A tryptophan in a surface loop lies at the heart of this site on ClpS, the ATP-dependent Clp protease adapter protein from Actinomycetota. The binder is a 122-residue nanobody. All structures and binding changes described here are computed predictions, not experimental observations.

Target sequence: MFILFSNLNSESETEVENSPVLTEEGDPTASTDEDVPWIVLVWNDPINLMSYVTHVLQKLFGYSTEKATQLMLDVHNKGRAVVSNGSKEKAELDVFRLHEYGLWATMQKDS

Starting nanobody: QVQLQESGGGSVQAGGSLKLSCAASGRTSGINAIGWFRQAPGQDREFVATISSGGGTNYADSVKGRFTISRDNAKNTGYLQMNSLKPEDTAVYYCAARQLLSRYSPRSKIYWGQGTQVTVSS

Backbone model:
């Protein structure tokens, strides 16, 4: 079982805004001057097994198995998923940790 | 800009061992995962193992306990130690590497080796 590449839309695809549960994980370090939070995206990638992606999301973000599985399915079926949000510093740390675990991850402002 | 060169394939009797190598050359910065896949004739390519830049490993159930993936970051080389080989392990083994080009845009590349044949006779 593995994650395959799919075409990815880089545009402001609104999956981020339509998933408030994903954005309710809190943001204890959000900048007050630029209150638009940063989001962290995980992209579909053929190297990693789907079960491994689920495991990493649970490990790094403390998600339940159900939520981590739902996010992994979004990665597999929609090409990407928002996995966290917060200040720029939080997003940078989250991306760094995701990269250390071998996942394909990026960050952007939630416009 | 990254080339992957596999080596270490060959023929061995069941129960034997082989060690595959995957040497990455070129512009290797940003590689955060190396993986091994295999393909037997008439079958789809199958995941075998991955190792992340942080050292975390993952294995297909069919090889767990028999195969060990490792990497030497200084040499930009991944290894697959294959022990207790079985005839069903016979396949072309492909190395893959993921290179991340940006943390701000979805730019990445996956590189594949040309494959190395592993044949396990009973």
């Amino acid at each position: 079982m593995f994650i395959l590449f799919s075409n990815l839309n880089s545009e402001s695809e609104t999956e981020v805004e339509n998933s408030p549960v994903l954005t309710e994980e809190g943001d204890p370090t959000a900048s007050t001057d630029e209150d638009v939070p940063w989001i962290v995206l995980v992209w579909n990638d053929p190297i990693n097994l789907m079960s491994y992606v689920t495991h990493v999301l649970q490990k790094l973000f403390g998600y339940s198995t159900e939520k981590a599985t739902q996010l992994m399915l979004d990665v597999h079926n929609k090409g990407r998923a928002v996995v966290s949000n917060g200040s720029k510093e939080k997003a940078e740390l989250d991306v760094f940790r995701l990269h250390e675990y071998g996942l394909w991850a990026t960050m952007q402002k939630d416009s | 800009q990254v080339q992957l060169q596999e080596s270490g394939g060959g023929s061995v009797q069941a129960g034997g061992s082989l060690k595959l190598s995957c040497a990455a050359s070129g512009r290797t910065s940003g590689i955060n995962a190396i993986g091994w896949f295999r393909q037997a004739p008439g079958q789809d390519r199958e995941f075998v193992a991955t190792i992340s830049s942080g050292g975390g490993t993952n294995y297909a159930d069919s090889v767990k306990g028999r195969f060990t993936i490792s990497r030497d970051n200084a040499k930009n080389t991944g290894y697959l130690q294959m022990n207790s080989l079985k005839p069903e392990d016979t396949a072309v083994y492909y190395c893959a590497a993921r290179q991340l080009l940006s943390r701000y845009s979805p730019r990445s590349k996956i590189y594949w080796g040309q494959g190395t044949q592993v044949t396990v006779s009973s």

Residues are numbered sequentially along each chain, without an antibody scheme. At the outset, the binder's CDR3 gathers around that tryptophan, target W104, while CDR1 and CDR2 hydrogen-bond to the backbone of target H99, E100 and L103. Framework residues F37 and F47 cover target I47 and L49. Each design adds one mutation to the current lead, initially the starting nanobody.

Introduce P106S and the result is a steep decline in predicted binding. The CDR3 proline rests against target W43, whereas the serine variant cannot be placed reliably on the target. Proline probably contributes both a nonpolar surface and a backbone constraint that shapes the loop.

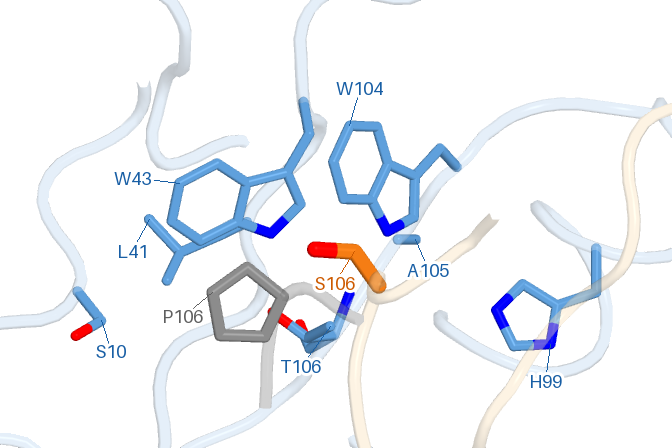
P106S is laid onto the earlier pose near target W43 and W104, with the old side chain gray, the new one orange and target residues blue. Here and below, any dashes link polar atoms that lie close in one sampled model; the discussion ignores those that don't recur across predictions.

The L100W variant is predicted to be a much weaker binder than the current lead. Leucine in CDR3 lies against target H99 and W104, and with tryptophan no dependable complex emerges. The indole may be too large for that space.

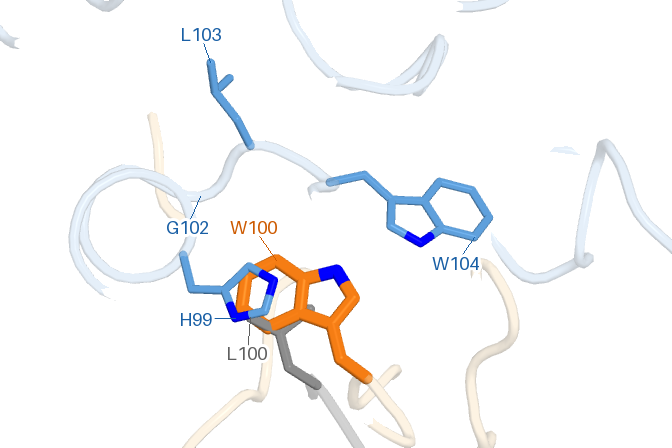
L100W is shown beside target H99 and W104.

Should S52I be made, recognition of the target is expected to deteriorate. The CDR2 serine touches target Y101 and hydrogen-bonds to the E100 backbone. Isoleucine meets target Y52, Y101 and G102 but lacks a hydroxyl, and the added surface apparently fails to repay the lost bond.

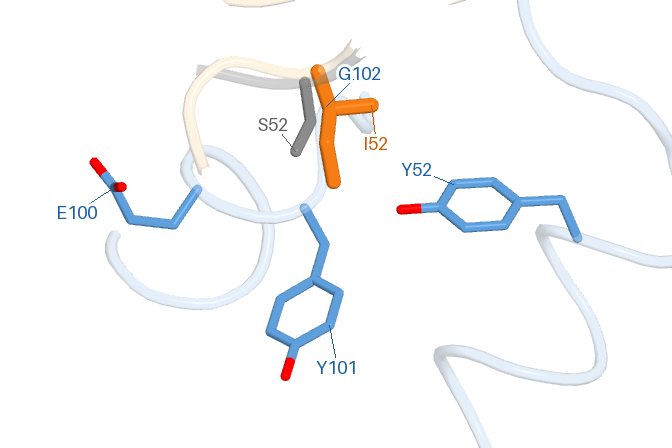
S52I appears with target Y52, E100, Y101 and G102.

The sequence containing G54S is computed to bind more loosely. Glycine in CDR2 forms a main-chain hydrogen bond with target E100. Serine still bonds to that backbone and also leans on the residue, so the contacts leave the loss unexplained. The turn may prefer a geometry that comes more easily to glycine.

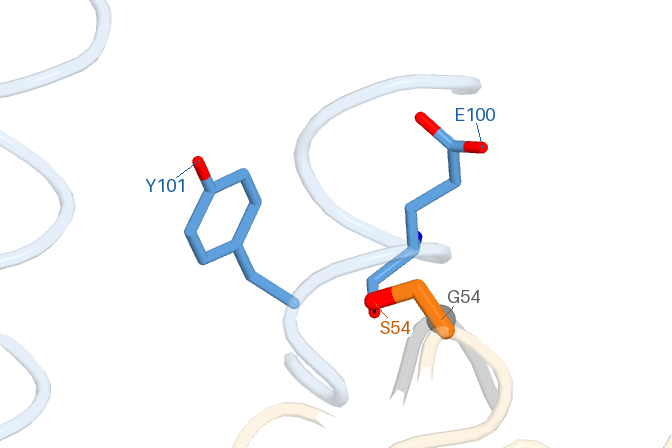
G54S is shown near target E100 and Y101, with the old binder laid onto the new pose.

The model estimates that N32D greatly diminishes binding. This CDR1 asparagine hydrogen-bonds to the backbone of target H99 and L103 and lies against G102, while the aspartate variant finds no convincing placement. Aspartate has a similar shape but no amide to donate hydrogen bonds, and its charge would probably sit poorly against backbone carbonyls.

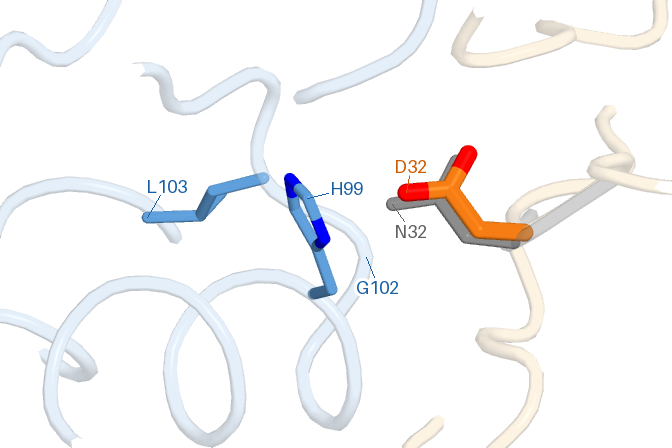
N32D appears beside target H99, G102 and L103.

Introduce P106E and predicted binding declines. The nanobody shifts: glutamate meets target Y52, whereas proline met W43, and binder F37 loses contact with target I47. As with serine, losing proline seems to unsettle the original fit, though the cost here is smaller.

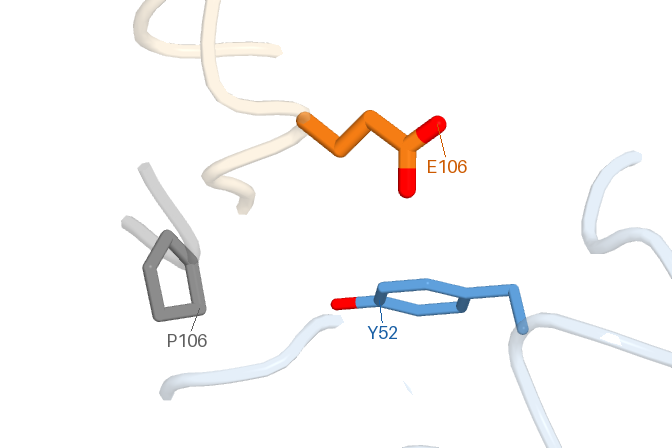
P106E is shown with target Y52, the old binder overlaid on the new pose.

The R103D variant is a stronger binder by prediction, and becomes the current lead. Arginine in CDR3 lies against target E92 and forms a salt bridge with it. Aspartate gives up that partnership but preserves the main-chain hydrogen bond to target M107. No new contact accounts for the gain, but the result suggests that the salt bridge is dispensable, as surface ion pairs often are.

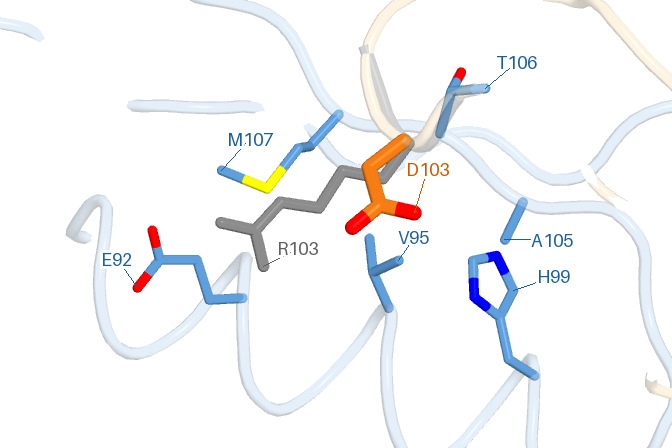
R103D appears with target E92, T106 and M107.

Should S108L be made in this new lead, recognition is expected to deteriorate sharply. The small CDR3 serine sits against target W104, and the leucine variant has no trustworthy bound arrangement. Crowding beside the tryptophan is a plausible cause.

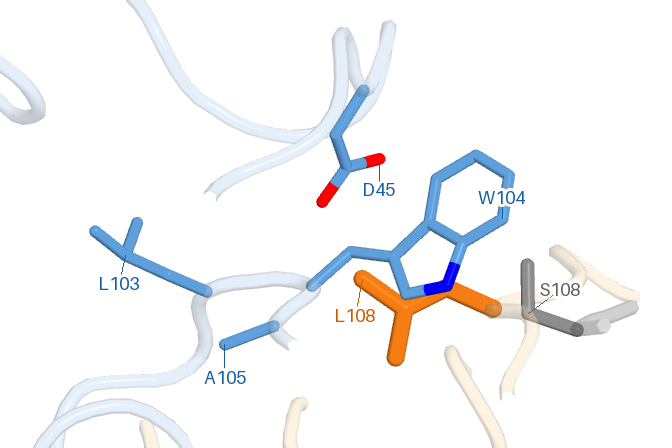
S108L is laid onto the earlier pose near target D45, L103 and W104.

The sequence containing Y59N is predicted to bind about as tightly as the current lead, and the mutation is not carried forward. The CDR2 tyrosine only grazes target L49, and asparagine makes no lasting contact. There appears to be little to lose at this peripheral position.

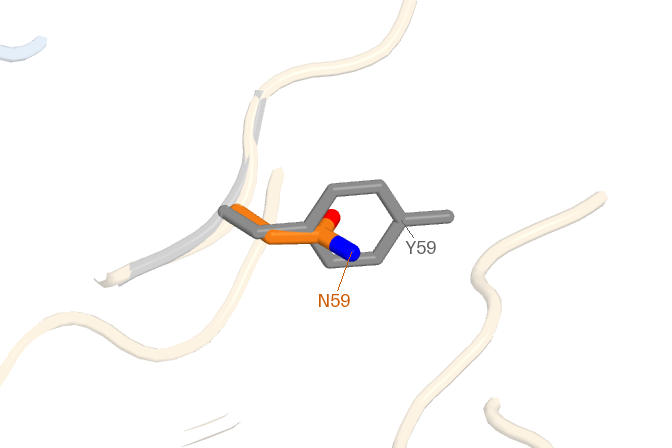
Y59N is shown with the old binder laid onto the new pose and no target residue near enough to draw.

By the model's estimate, R107E diminishes binding. Both arginine and glutamate merely brush target W104 from CDR3, and elsewhere binder A33 gains a contact with target G102. These contacts do not explain the decline, although reversing a charge could alter the loop's preferred shape.

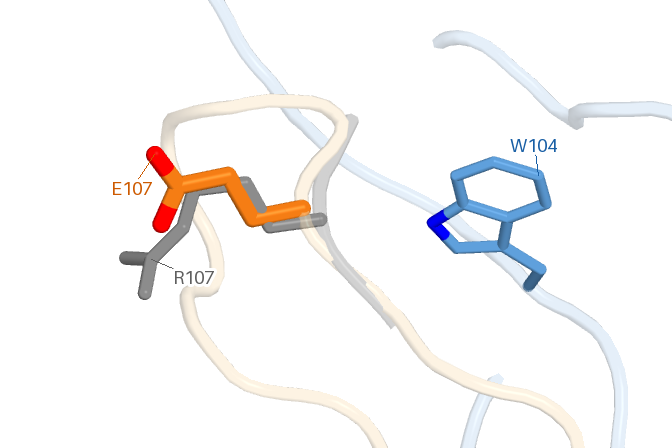
R107E appears beside target W104.

Introduce P106V and what follows is a large fall in predicted binding. In place of proline's contact with target W43, there is no reliable complex at all. Valine is nonpolar and close to proline in size, so this decline, alongside those with serine and glutamate, points to a need for the ring itself and the bend it imposes.

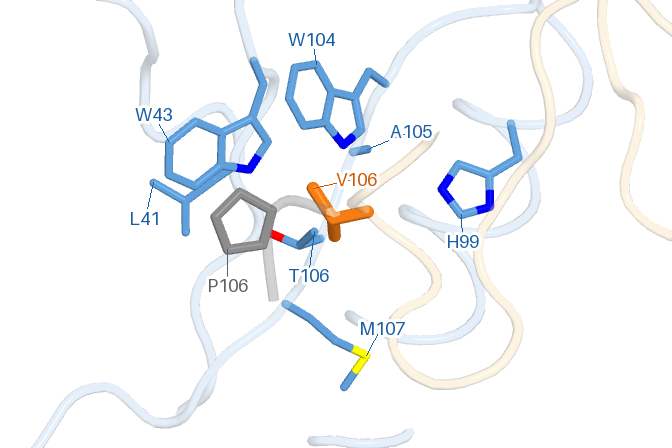
P106V is laid onto the earlier pose near target L41, W43 and W104.

The S53G variant is modelled as a far weaker binder than the current lead. This CDR2 serine, hydrogen-bonded to the target H99 backbone in the starting complex, only skims H99 and E100 in the lead. With glycine the nanobody moves, and the position retains just a faint contact with target E100. Such light contacts hardly explain so large a loss; extra flexibility in the turn may contribute.

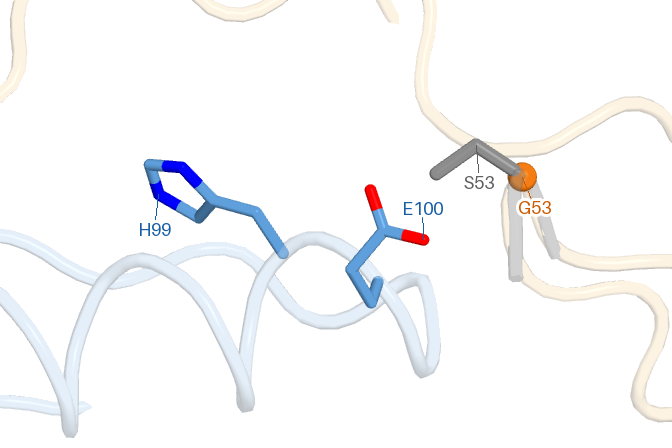
S53G is shown with target H99 and E100.

Should G56I be made, recognition is expected to improve greatly, and this design, which retains R103D, becomes the current lead. Glycine has no persistent contact, whereas isoleucine reaches from CDR2 to target Y52 and Y101. Binder P106 also gains contact with target W104. The branched hydrocarbon probably helps by covering aromatic surface. S52I reaches the same tyrosines, but here no hydrogen bond to the target is sacrificed.

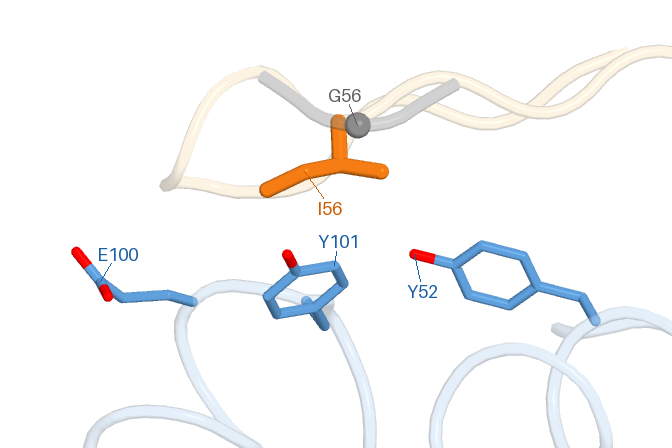
G56I appears with target Y52, E100 and Y101.

The sequence containing N58R is computed to bind much more loosely than this lead. Both side chains lie against target Y52 from CDR2, so the contacts offer no clear reason. A long, charged residue may be hard to accommodate near the tyrosine that binder I56 also covers.

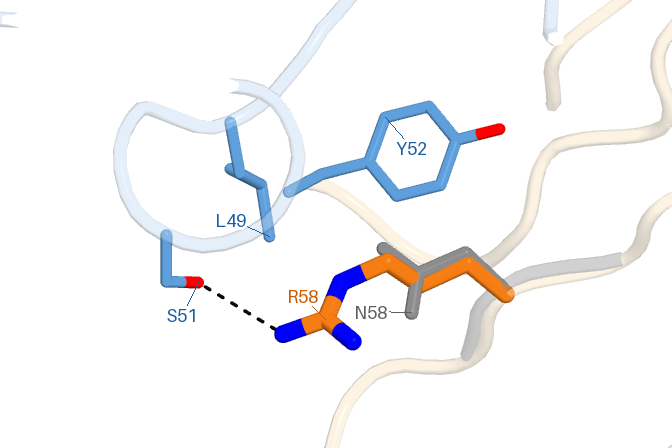
N58R is shown near target L49, S51 and Y52, with the old binder laid onto the new pose.

The model estimates that Y104D severely diminishes binding. This CDR3 tyrosine nestles against W38 and M107 on the target's strands, whereas the aspartate variant yields no credible complex. An aromatic ring suits those largely nonpolar neighbours, and a short, charged side chain probably can neither cover them nor sit comfortably beside them.

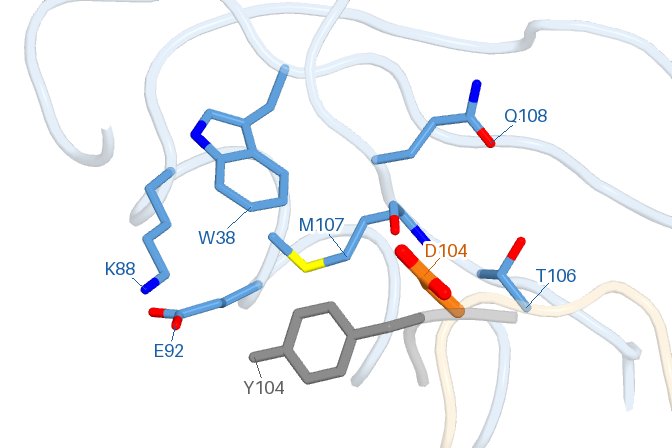
Y104D is laid onto the earlier pose near target W38, E92 and M107.

Introduce R98F and predicted binding drops steeply. In the current lead, this CDR3 arginine forms a salt bridge with target D45, hydrogen-bonds to the G102 backbone and rests against L103 and W104. The phenylalanine variant cannot be positioned with confidence, probably because its ring supplies neither the charge nor the hydrogen-bond donors.

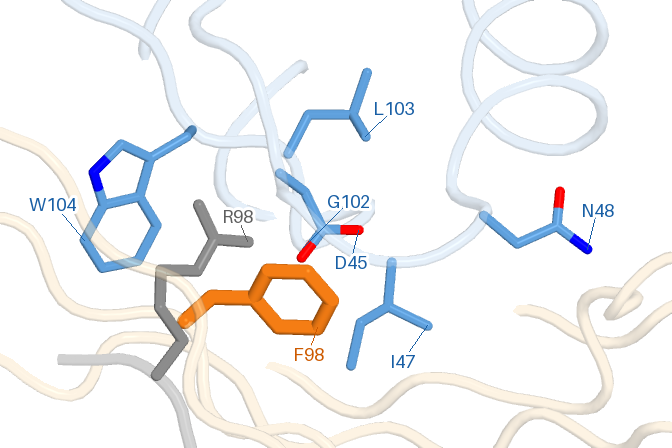
R98F appears among target D45, G102, L103 and W104.

The best design overall carries R103D and G56I. It is predicted to bind far better than the starting nanobody, and its interface is modelled with confidence.

Final sequence: QVQLQESGGGSVQAGGSLKLSCAASGRTSGINAIGWFRQAPGQDREFVATISSGGITNYADSVKGRFTISRDNAKNTGYLQMNSLKPEDTAVYYCAARQLLSDYSPRSKIYWGQGTQVTVSS

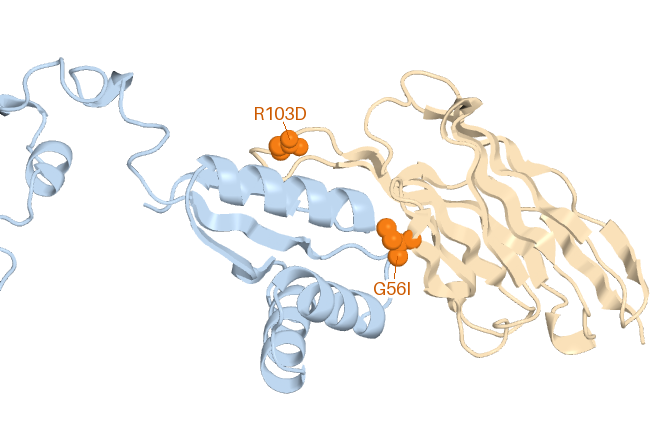
The whole final complex shows the target in pale blue and the binder in pale orange, with the R103D and G56I side chains as orange spheres.

The predictions favor a binder that offers hydrogen bonds to the target backbone from H99 to L103 and fits closely around target W104. On the binder, that means an amide at position 32, serines at 52 and 53, glycine at 54, and arginine at 98 to pair with target D45. CDR3 does best keeping leucine at 100, proline at 106, a small serine at 108, and tyrosine at 104 to cover target W38 and M107. Aspartate is preferred to arginine at binder 103, where the main chain bonds to target M107. Binder F37 and F47 cover the target's nonpolar loop residues, though neither is tested by mutation.

The largest predicted gain comes from a branched hydrophobic side chain at binder position 56, against target Y52 and Y101. The predictions disfavor extra bulk at binder 100 or 108, negative charge at 32, 104 or 107, arginine at 58, replacement of the CDR3 proline, and trading a hydrogen bond to the target backbone for more nonpolar contact.